Side-chain variants of a minibinder against a winged helix-turn-helix regulator

The target was a winged helix-turn-helix transcriptional regulator from Actinomycetota, or possibly one domain of it, with the sequence: MDALQVIAEPRRRQILSLIWDRELPAAEIAAEFDVTFGAVSQHLAVLREAEFVSVRKDGNKRYYRADQDRLAPFKDVLEAMWGAALRELADNIESDEGTA

The starting design was a 93-residue minibinder with the sequence: SSAFARYFVDPELRELGEEMEEIMEEVPGASPEERRELRRRARELARRALRLPQENPFNVLGVLILLAAYYALFGDREKGEEMLRRIEEWLRQ

Predicted starting complex, target first:
């Protein structure tokens, strides 16, 4: 599964956003989205295989965090595709006629 | 539809997305006066989204979706709908 197919799944993007700058065990990730532990574990396995998350083991618990360096090209692609459009839309929101 | 909320994991973005979806449901039956109020509400949602930190790239997607929705409802409709289609196409790659 290529990198974009991994990120195309909405749940996996939600997980990456939740653990972008913090780490959580899988049970807490599952609780956030009101889904089963098994469903989250499958998504985390896909993310780990793609190297989009790192795992730190502490005793019996595994803590998951987004690998920001591995995901930096994704951020760069977003800026390249949408940076100018985002800035233009933002400027137009402040006018009386936000229609450009 | 709850499709917008699916993309918003930041709790504030999720709340903004849910409110934008409510506005989208109300627009088709709105009087001109009601539509002006819905526009004011939607514009404020867009302003709040723009103030969110964007170092998290998944917040950037949420903000883009909210801005594009605002345009599709109250601005240049073709531009807003084109942006939503481009975002979805990119995500499927």
């Amino acid at each position: 599964m290529d990198a974009l197919q991994v990120i195309a799944e909405p749940r996996r993007r939600q997980i990456l956003s939740l653990i972008w700058d913090r780490e959580l065990p899988a049970a807490e990730i599952a609780a956030e989205f009101d889904v089963t532990f098994g469903a989250v574990s499958q998504h985390l396995a896909v993310l780990r295989e793609a190297e989009f998350v790192s795992v730190r083991k502490d005793g019996n618990k595994r803590y998951y965090r987004a690998d920001q360096d591995r995901l930096a090209p994704f951020k760069d692609v977003l800026e390249a595709m949408w940076g100018a459009a985002l800035r233009e839309l933002a400027d137009n929101i402040e006018s009386d006629e936000g229609t450009a | 539809s709850s499709a917008f909320a699916r993309y918003f994991v930041d709790p504030e973005l999720r709340e903004l997305g849910e409110e934008m979806e409510e506005i989208m449901e109300e627009v088709p039956g709105a009087s001109p006066e009601e539509r002006r109020e819905l526009r004011r509400r939607a514009r404020e949602l867009a302003r709040r989204a723009l103030r969110l930190p964007q170092e998290n790239p998944f917040n950037v997607l949420g903000v883009l979706i909210l801005l594009a929705a605002y345009y599709a409802l109250f601005g240049d409709r073709e531009k807003g709908e084109e942006m939503l289609r481009r975002i979805e196409e990119w995500l499927r790659q």

All structures and outcomes described here were computed from predicted models of the interface, and none was measured.

The first trial, R86W, weakened predicted binding. It replaced a charged side chain in the binder's fifth helix with a bulky aromatic one. Neither the starting design nor the variant could be placed reliably on the target, so no contact explained the result. The starting design remained the current lead, the design on which the next swap was made.

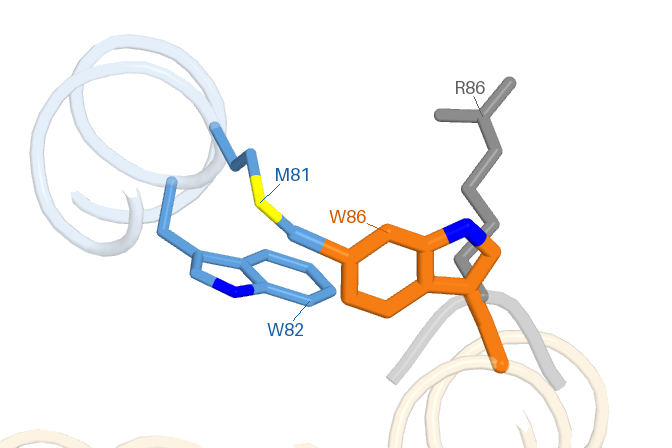
R86W near target M81 and W82, with the old side chain in gray, the new one in orange and the target's residues in blue. Each close-up shows one of several predicted models, with close polar atoms joined by dashes; the text goes by what most predictions agree on, which may be fewer bonds.

D76S was also predicted to be harmful. The swap removed a negative charge from a binder loop, but the binding arrangement stayed uncertain and offered no explanation. It was not kept.

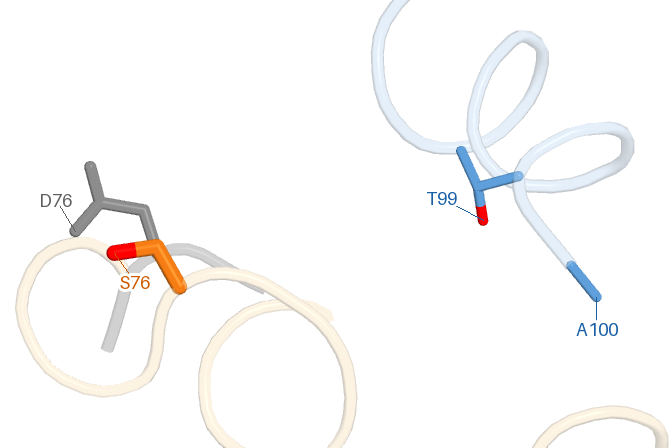
D76S shown with target T99 and A100.

With R6F+V9D+M83F+L91F, predicted affinity decreased. The binder gained a phenylalanine in its first helix, two more in its fifth and an acidic residue in a loop. The extra aromatic surface did not produce a well-defined complex, and all four swaps were dropped.

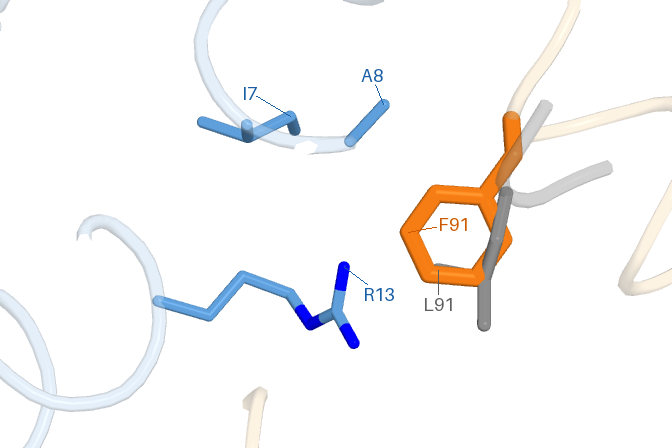
L91F beside target I7, A8 and R13.

The fourth trial, L61K, made the modelled interaction weaker. Lysine put a charge at a hydrophobic position in the binder's fourth helix, which can be costly if the site is buried. Without a dependable model of either complex, that reading remained a conjecture, and the leucine stayed.

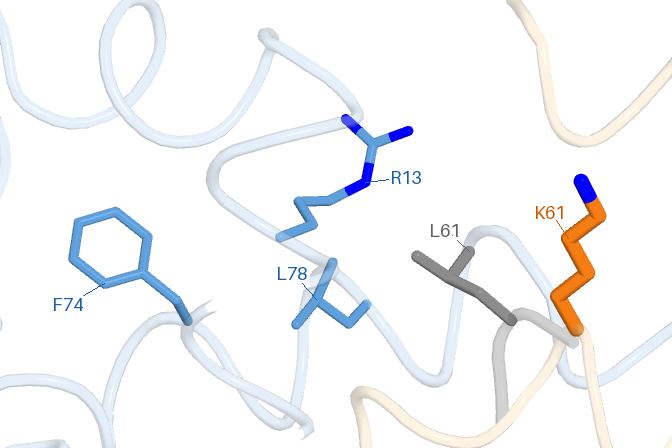
L61K with target R13, F74 and L78.

R39A+E55L+F58Y+Q93N was predicted to diminish binding. It removed charges from the binder's third helix and the following loop, added a hydroxyl to a ring in the fourth helix and shortened the terminal side chain. The binder still had no settled position, and no single swap could be blamed.

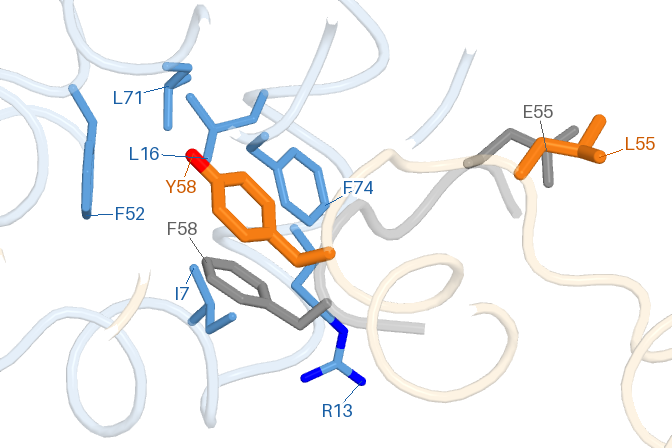
F58Y and E55L with target I7, R13, L16, F52, L71 and F74, the old binder laid onto the new pose.

Predicted binding was likewise weaker for F58Y+R86N+L91H. Here the same tyrosine came with two polar replacements in the binder's fifth helix. Again there were no trustworthy contacts to interpret, and the starting design continued as the current lead.

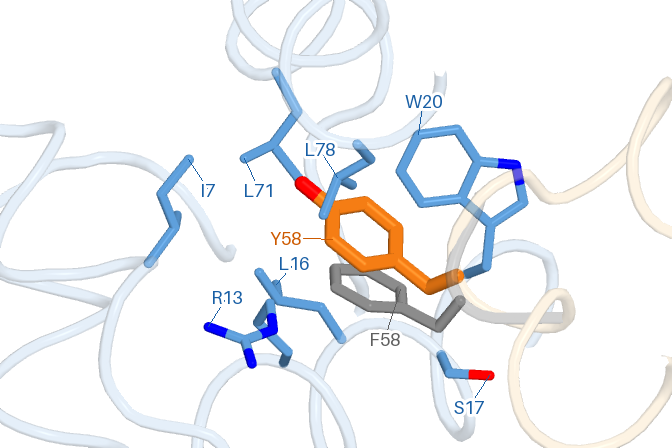
F58Y among target I7, R13, L16, S17, W20, L71 and L78.

In the seventh trial, I65V+G75V+Q93M increased predicted affinity and became the current lead. The binder now took up a well-defined position on the target, although none of the new residues touched the target consistently. Binder V65 and V75 lay in the fourth helix and M93 at the end of the chain. They may have acted indirectly, through the binder's own packing, but the contacts did not explain the gain or separate the three swaps.

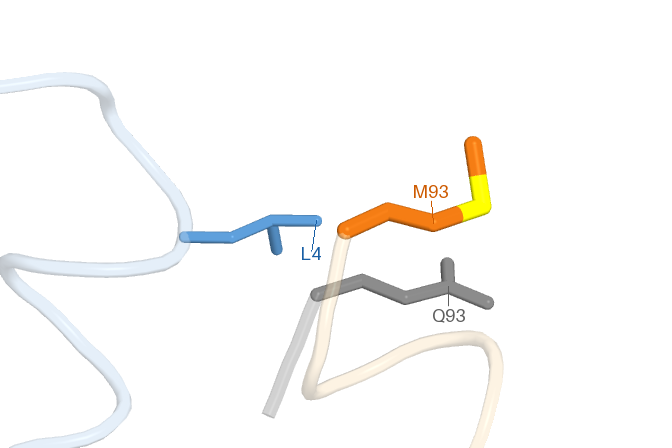
Q93M shown with target L4.

The modelled interaction became much weaker with R43K+P57I+F58Y+L64A. In the current lead, binder R43 in the third helix formed salt bridges with target D96 and E97 and a hydrogen bond to the backbone of target I93. In the binder's fourth helix, P57 rested against target W20, F74 and K75, F58 nestled among target R13, L16, S17, W20 and F74, and L64 met target W82. The variant lost its defined placement, plausibly because polar and hydrophobic contacts were disturbed together.

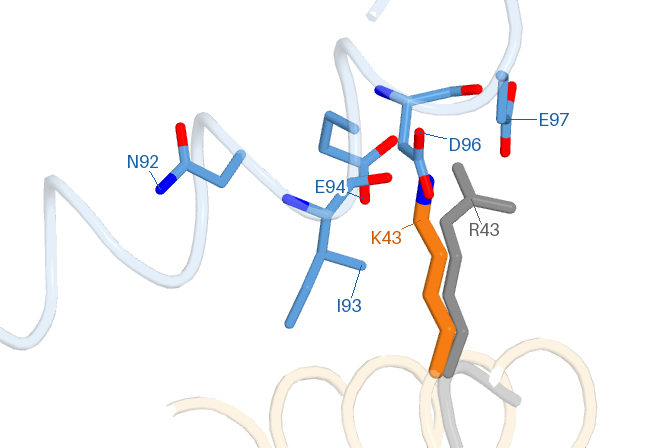
R43K with target N92, I93, E94, D96 and E97, the variant laid onto the earlier design's pose.

F58L, made alone, was predicted to be harmful. The binder's phenylalanine had lain against the target's aromatic W20 and F74, as well as R13, L16 and S17, and with leucine the complex could no longer be modelled with confidence. Since leucine is also hydrophobic, the site probably depended on the size and flat face of the ring. F58 was retained.

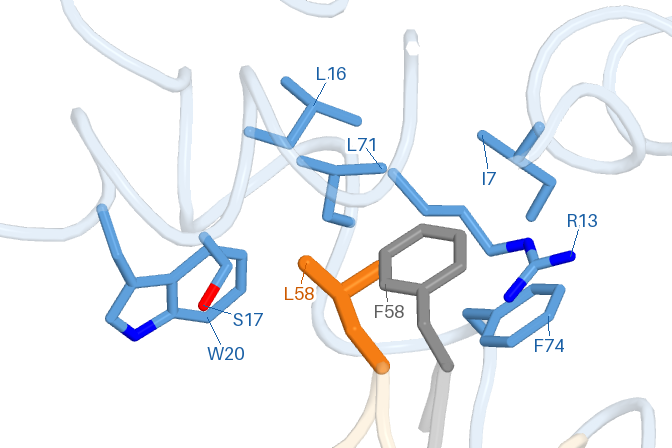
F58L among target I7, R13, L16, S17, W20, L71 and F74.

The tenth trial, L67I, was predicted to be harmless but brought no advantage. From the binder's fourth helix, isoleucine reached target L89 and I93 just as leucine had, although binder A46 lost contact with target I93 and binder M83 with target A85. The position appeared to accept either shape of an equally large aliphatic side chain. The current lead kept its leucine.

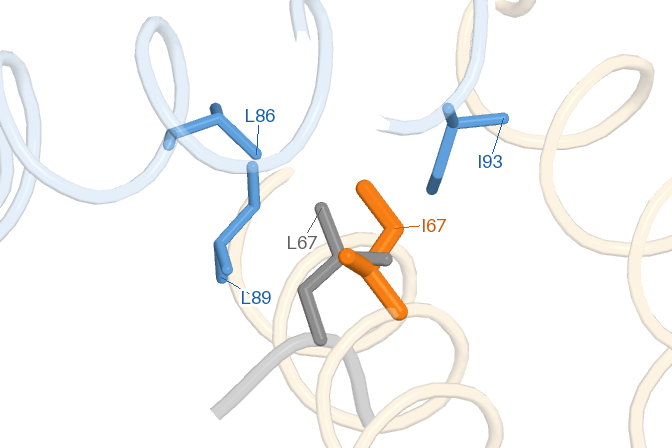
L67I beside target L86, L89 and I93.

R47F+L50F+N56H decreased predicted affinity. In the binder's third helix, R47 had formed a salt bridge with target E94 and L50 had touched target A90, while the loop residue N56 had made hydrogen bonds to the side chain and backbone of target S17. The variant had no reliable placement and was set aside. Phenylalanine cannot form a salt bridge, and histidine may not reproduce the geometry of an amide, but the separate costs were unknown.

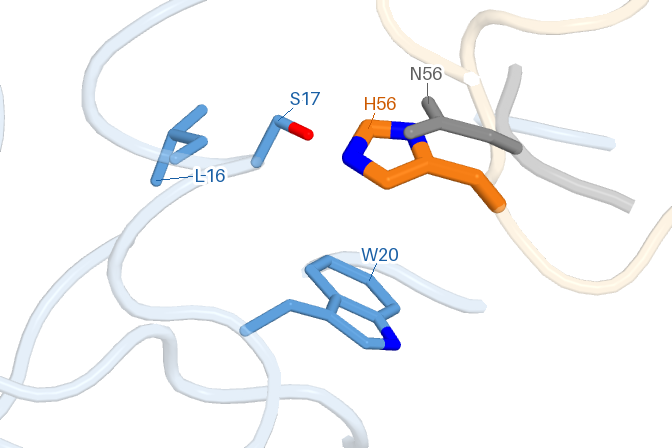
N56H with target L16, S17 and W20.

Predicted binding was weaker after W90E. The tryptophan, in the binder's fifth helix, had covered a hydrophobic patch formed by target F74, V77, L78 and M81. Glutamate is smaller and would find no complementary charge among those residues, which probably explained why the binding arrangement became uncertain. The tryptophan stayed.

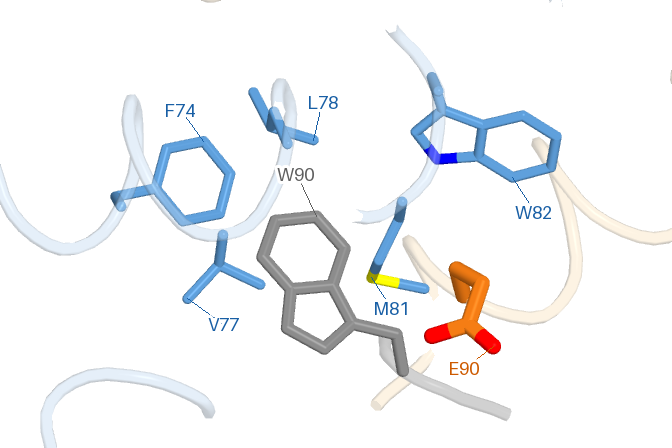
W90E with target F74, V77, L78, M81 and W82.

The thirteenth trial, V9Y+E55W+P57W+F58N, was predicted to diminish binding greatly. Of the binder's loop residues, V9 had lain against target R13, Q14 and S17, whereas E55 had only grazed target W20 and K75. The swaps enlarged both, put a bulky ring in place of the compact P57 and removed the ring of F58. No convincing complex remained, perhaps because the surface around target W20 and F74 was crowded in one place and left unfilled in another.

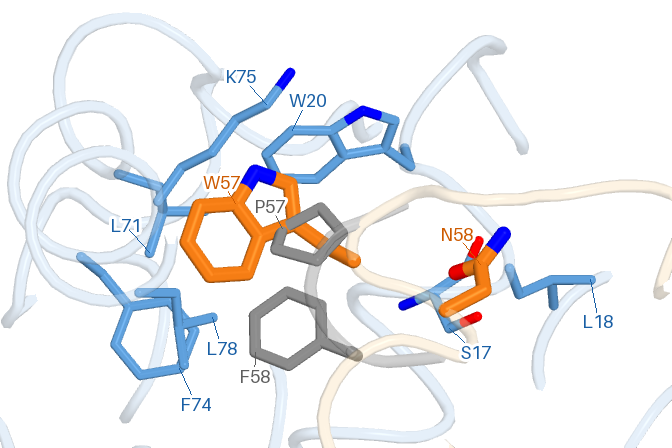
F58N and P57W with target S17, L18, W20, L71, F74, K75 and L78, the variant laid onto the earlier design's pose.

R6W made the modelled interaction stronger and was carried into the current lead. In the binder's first helix, R6 had made a backbone hydrogen bond with target R13, whereas the tryptophan lay against target P10, a common pairing of an aromatic ring with proline. The binder also shifted. Its R43 gained a hydrogen bond to target N92, its L50 reached target E94, and its E55 made a backbone hydrogen bond with target W20. In exchange, binder R39 lost a salt bridge with target D96, and R43 lost its packing against that residue and its hydrogen bond to target I93. The gain may therefore have come from the rearrangement as much as from the ring.

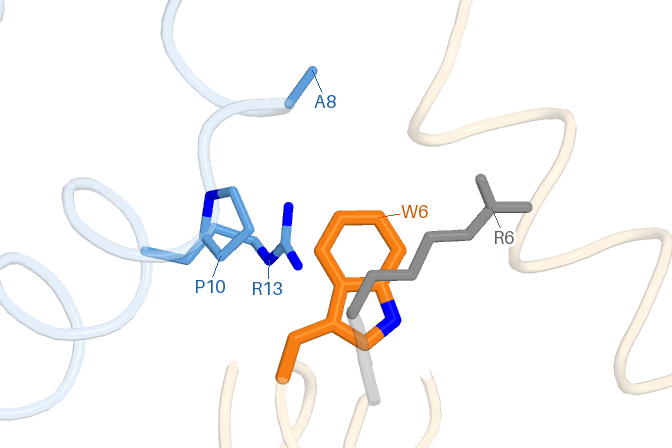
R6W beside target A8, P10 and R13.

With R47A+L61H+L67Y, predicted affinity decreased sharply. In the current lead, binder R47 touched target I93 and paired with target D96, binder L61 met target L78, and binder L67 met target W82 and L89. Alanine removed the charge, while histidine and tyrosine brought more polar rings into hydrophobic contacts. Any of these might have cost the variant its defined placement, and none was kept.

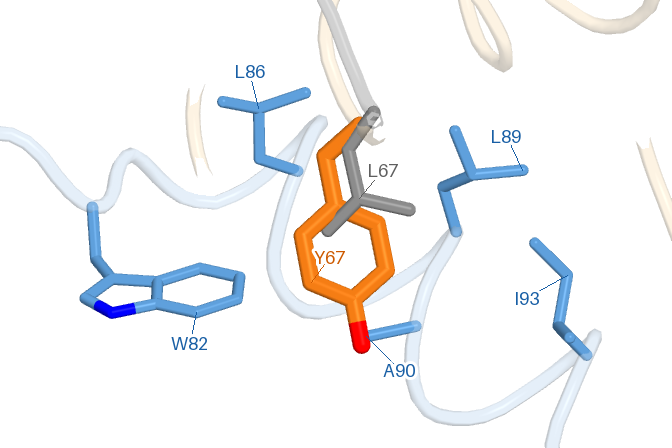
L67Y with target W82, L86, L89, A90 and I93, the variant laid onto the earlier design's pose.

The single swap P57E was predicted to be very harmful. Proline, at the beginning of the binder's fourth helix, had fitted against target W20, F74 and K75. Glutamate might in principle have paired with that lysine, yet the variant could not be positioned reliably. The site seemed to favor a compact, rigid, nonpolar residue, a reading consistent with the large losses in the combinations containing P57I and P57W.

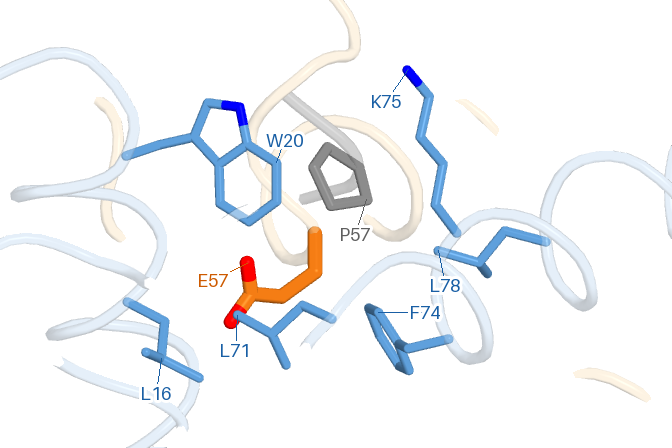
P57E with target L16, W20, L71, F74, K75 and L78, the variant laid onto the earlier design's pose.

The seventeenth trial, W6R+E55R+V60Q+M93Q, was predicted to boost binding and became the current lead. The restored binder R6 kept the contact with target P10 and regained its backbone hydrogen bond with target R13, so tryptophan was not needed to reach the proline. Binder R55 kept the backbone hydrogen bond with target W20 but not the one with K75. Binder Q60, in the fourth helix, only brushed target L78, and the restored Q93 only brushed target D2 and L4. Elsewhere, binder N56 traded its hydrogen bond to the backbone of target S17 for packing against that residue, and binder L64 lost contact with target L78. These small changes did not clearly explain the gain, which could be credited only to the set.

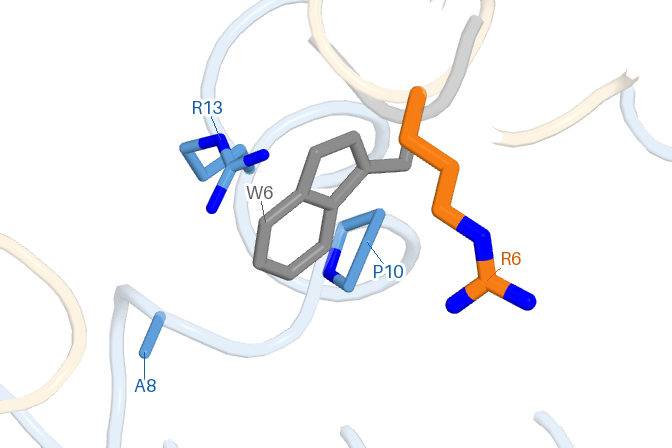
W6R beside target A8, P10 and R13.

Q60V+L67A+I87V left predicted binding much weaker. Binder V60 had no consistent partner, and A67 touched only target L89, where leucine had lightly spanned target L86, L89, A90 and I93. Binder V87, in the fifth helix, gained a contact with target W82 and binder Y71 one with target N92, while binder W90 lost target V77. Thinner coverage of the target's hydrophobic surface may have contributed, although the contacts hardly accounted for so large a loss. The current lead was unchanged.

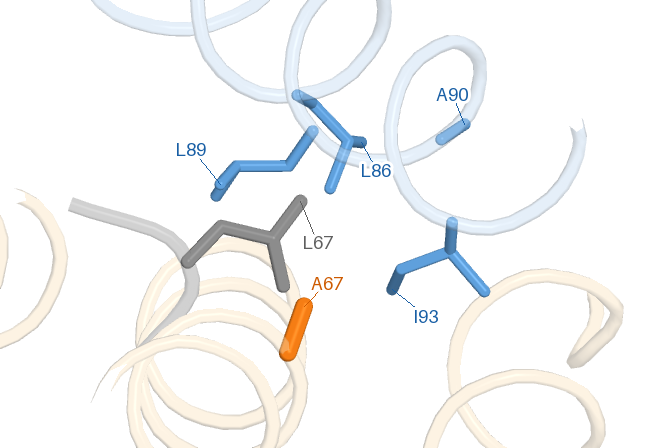
L67A with target L86, L89, A90 and I93.

For L61D+M83F+W90A, the modelled interaction got weaker. Binder D61 formed a salt bridge with target R13 in place of the leucine's contact with target L78. Binder F83 lay against target A85, E88 and L89, where methionine had only skimmed A85. Binder A90 touched only target W82, whereas tryptophan had covered target L4, F74, V77 and M81. The binder also moved, its V9 leaving target R13 and S17 for L18 and F33. The new contacts apparently did not make up for the hydrophobic packing given up, and the swaps were dropped.

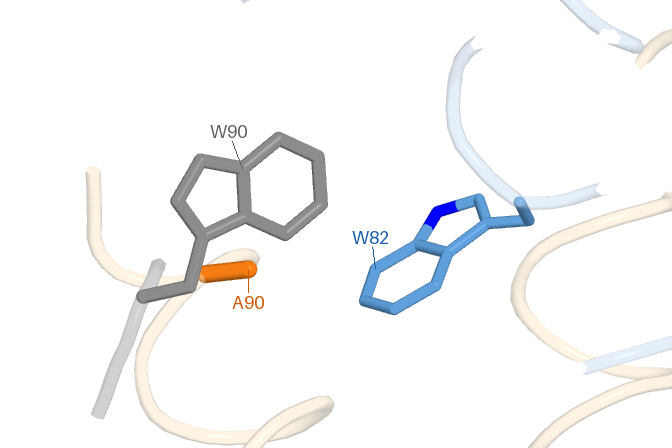
W90A with target W82, the old binder laid onto the new pose.

The best design overall came from the seventeenth trial. It differed from the start by E55R+V60Q+I65V+G75V, and had a confidently modelled interface and far stronger predicted binding. Its sequence was: SSAFARYFVDPELRELGEEMEEIMEEVPGASPEERRELRRRARELARRALRLPQRNPFNQLGVLVLLAAYYALFVDREKGEEMLRRIEEWLRQ

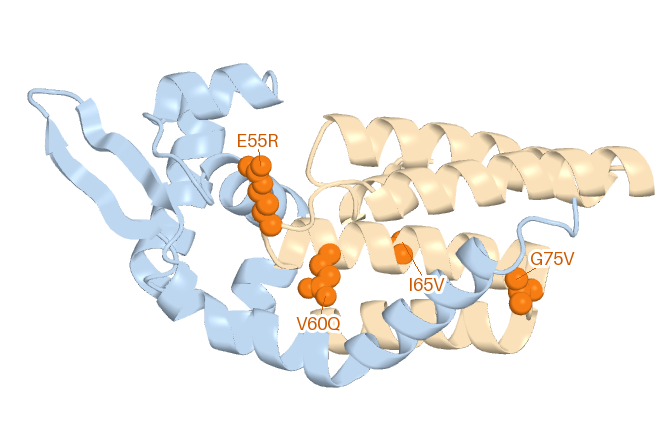
The whole final complex, with the target in pale blue, the binder in pale orange and the side chains that differ from the start as orange spheres.

Taken together, the predictions favored a binder that covered the target's hydrophobic surface with closely fitting side chains. Single swaps gave the clearest evidence at three binder positions: a compact proline at 57 against target W20, F74 and K75, a phenylalanine at 58 against target L16, W20 and F74, and a tryptophan at 90 over target F74, V77 and M81. Less direct evidence supported binder leucines at 61 and 64, facing target L78 and W82, and either leucine or isoleucine served at 67. Around this core, the favored designs kept binder V9 and the hydrogen-bonding N56 at target S17, binder L50 at target A90, and binder R43 and R47 beside target I93 and the acidic D96 and E97, although these were only varied in combination.

The four retained swaps made little direct side-chain contact and were favored only within their sets. The predictions disfavored a charge at binder position 57, 61 or 90, the loss of the ring at 58, and combinations that placed bulky aromatic residues where smaller or polar side chains already met the target.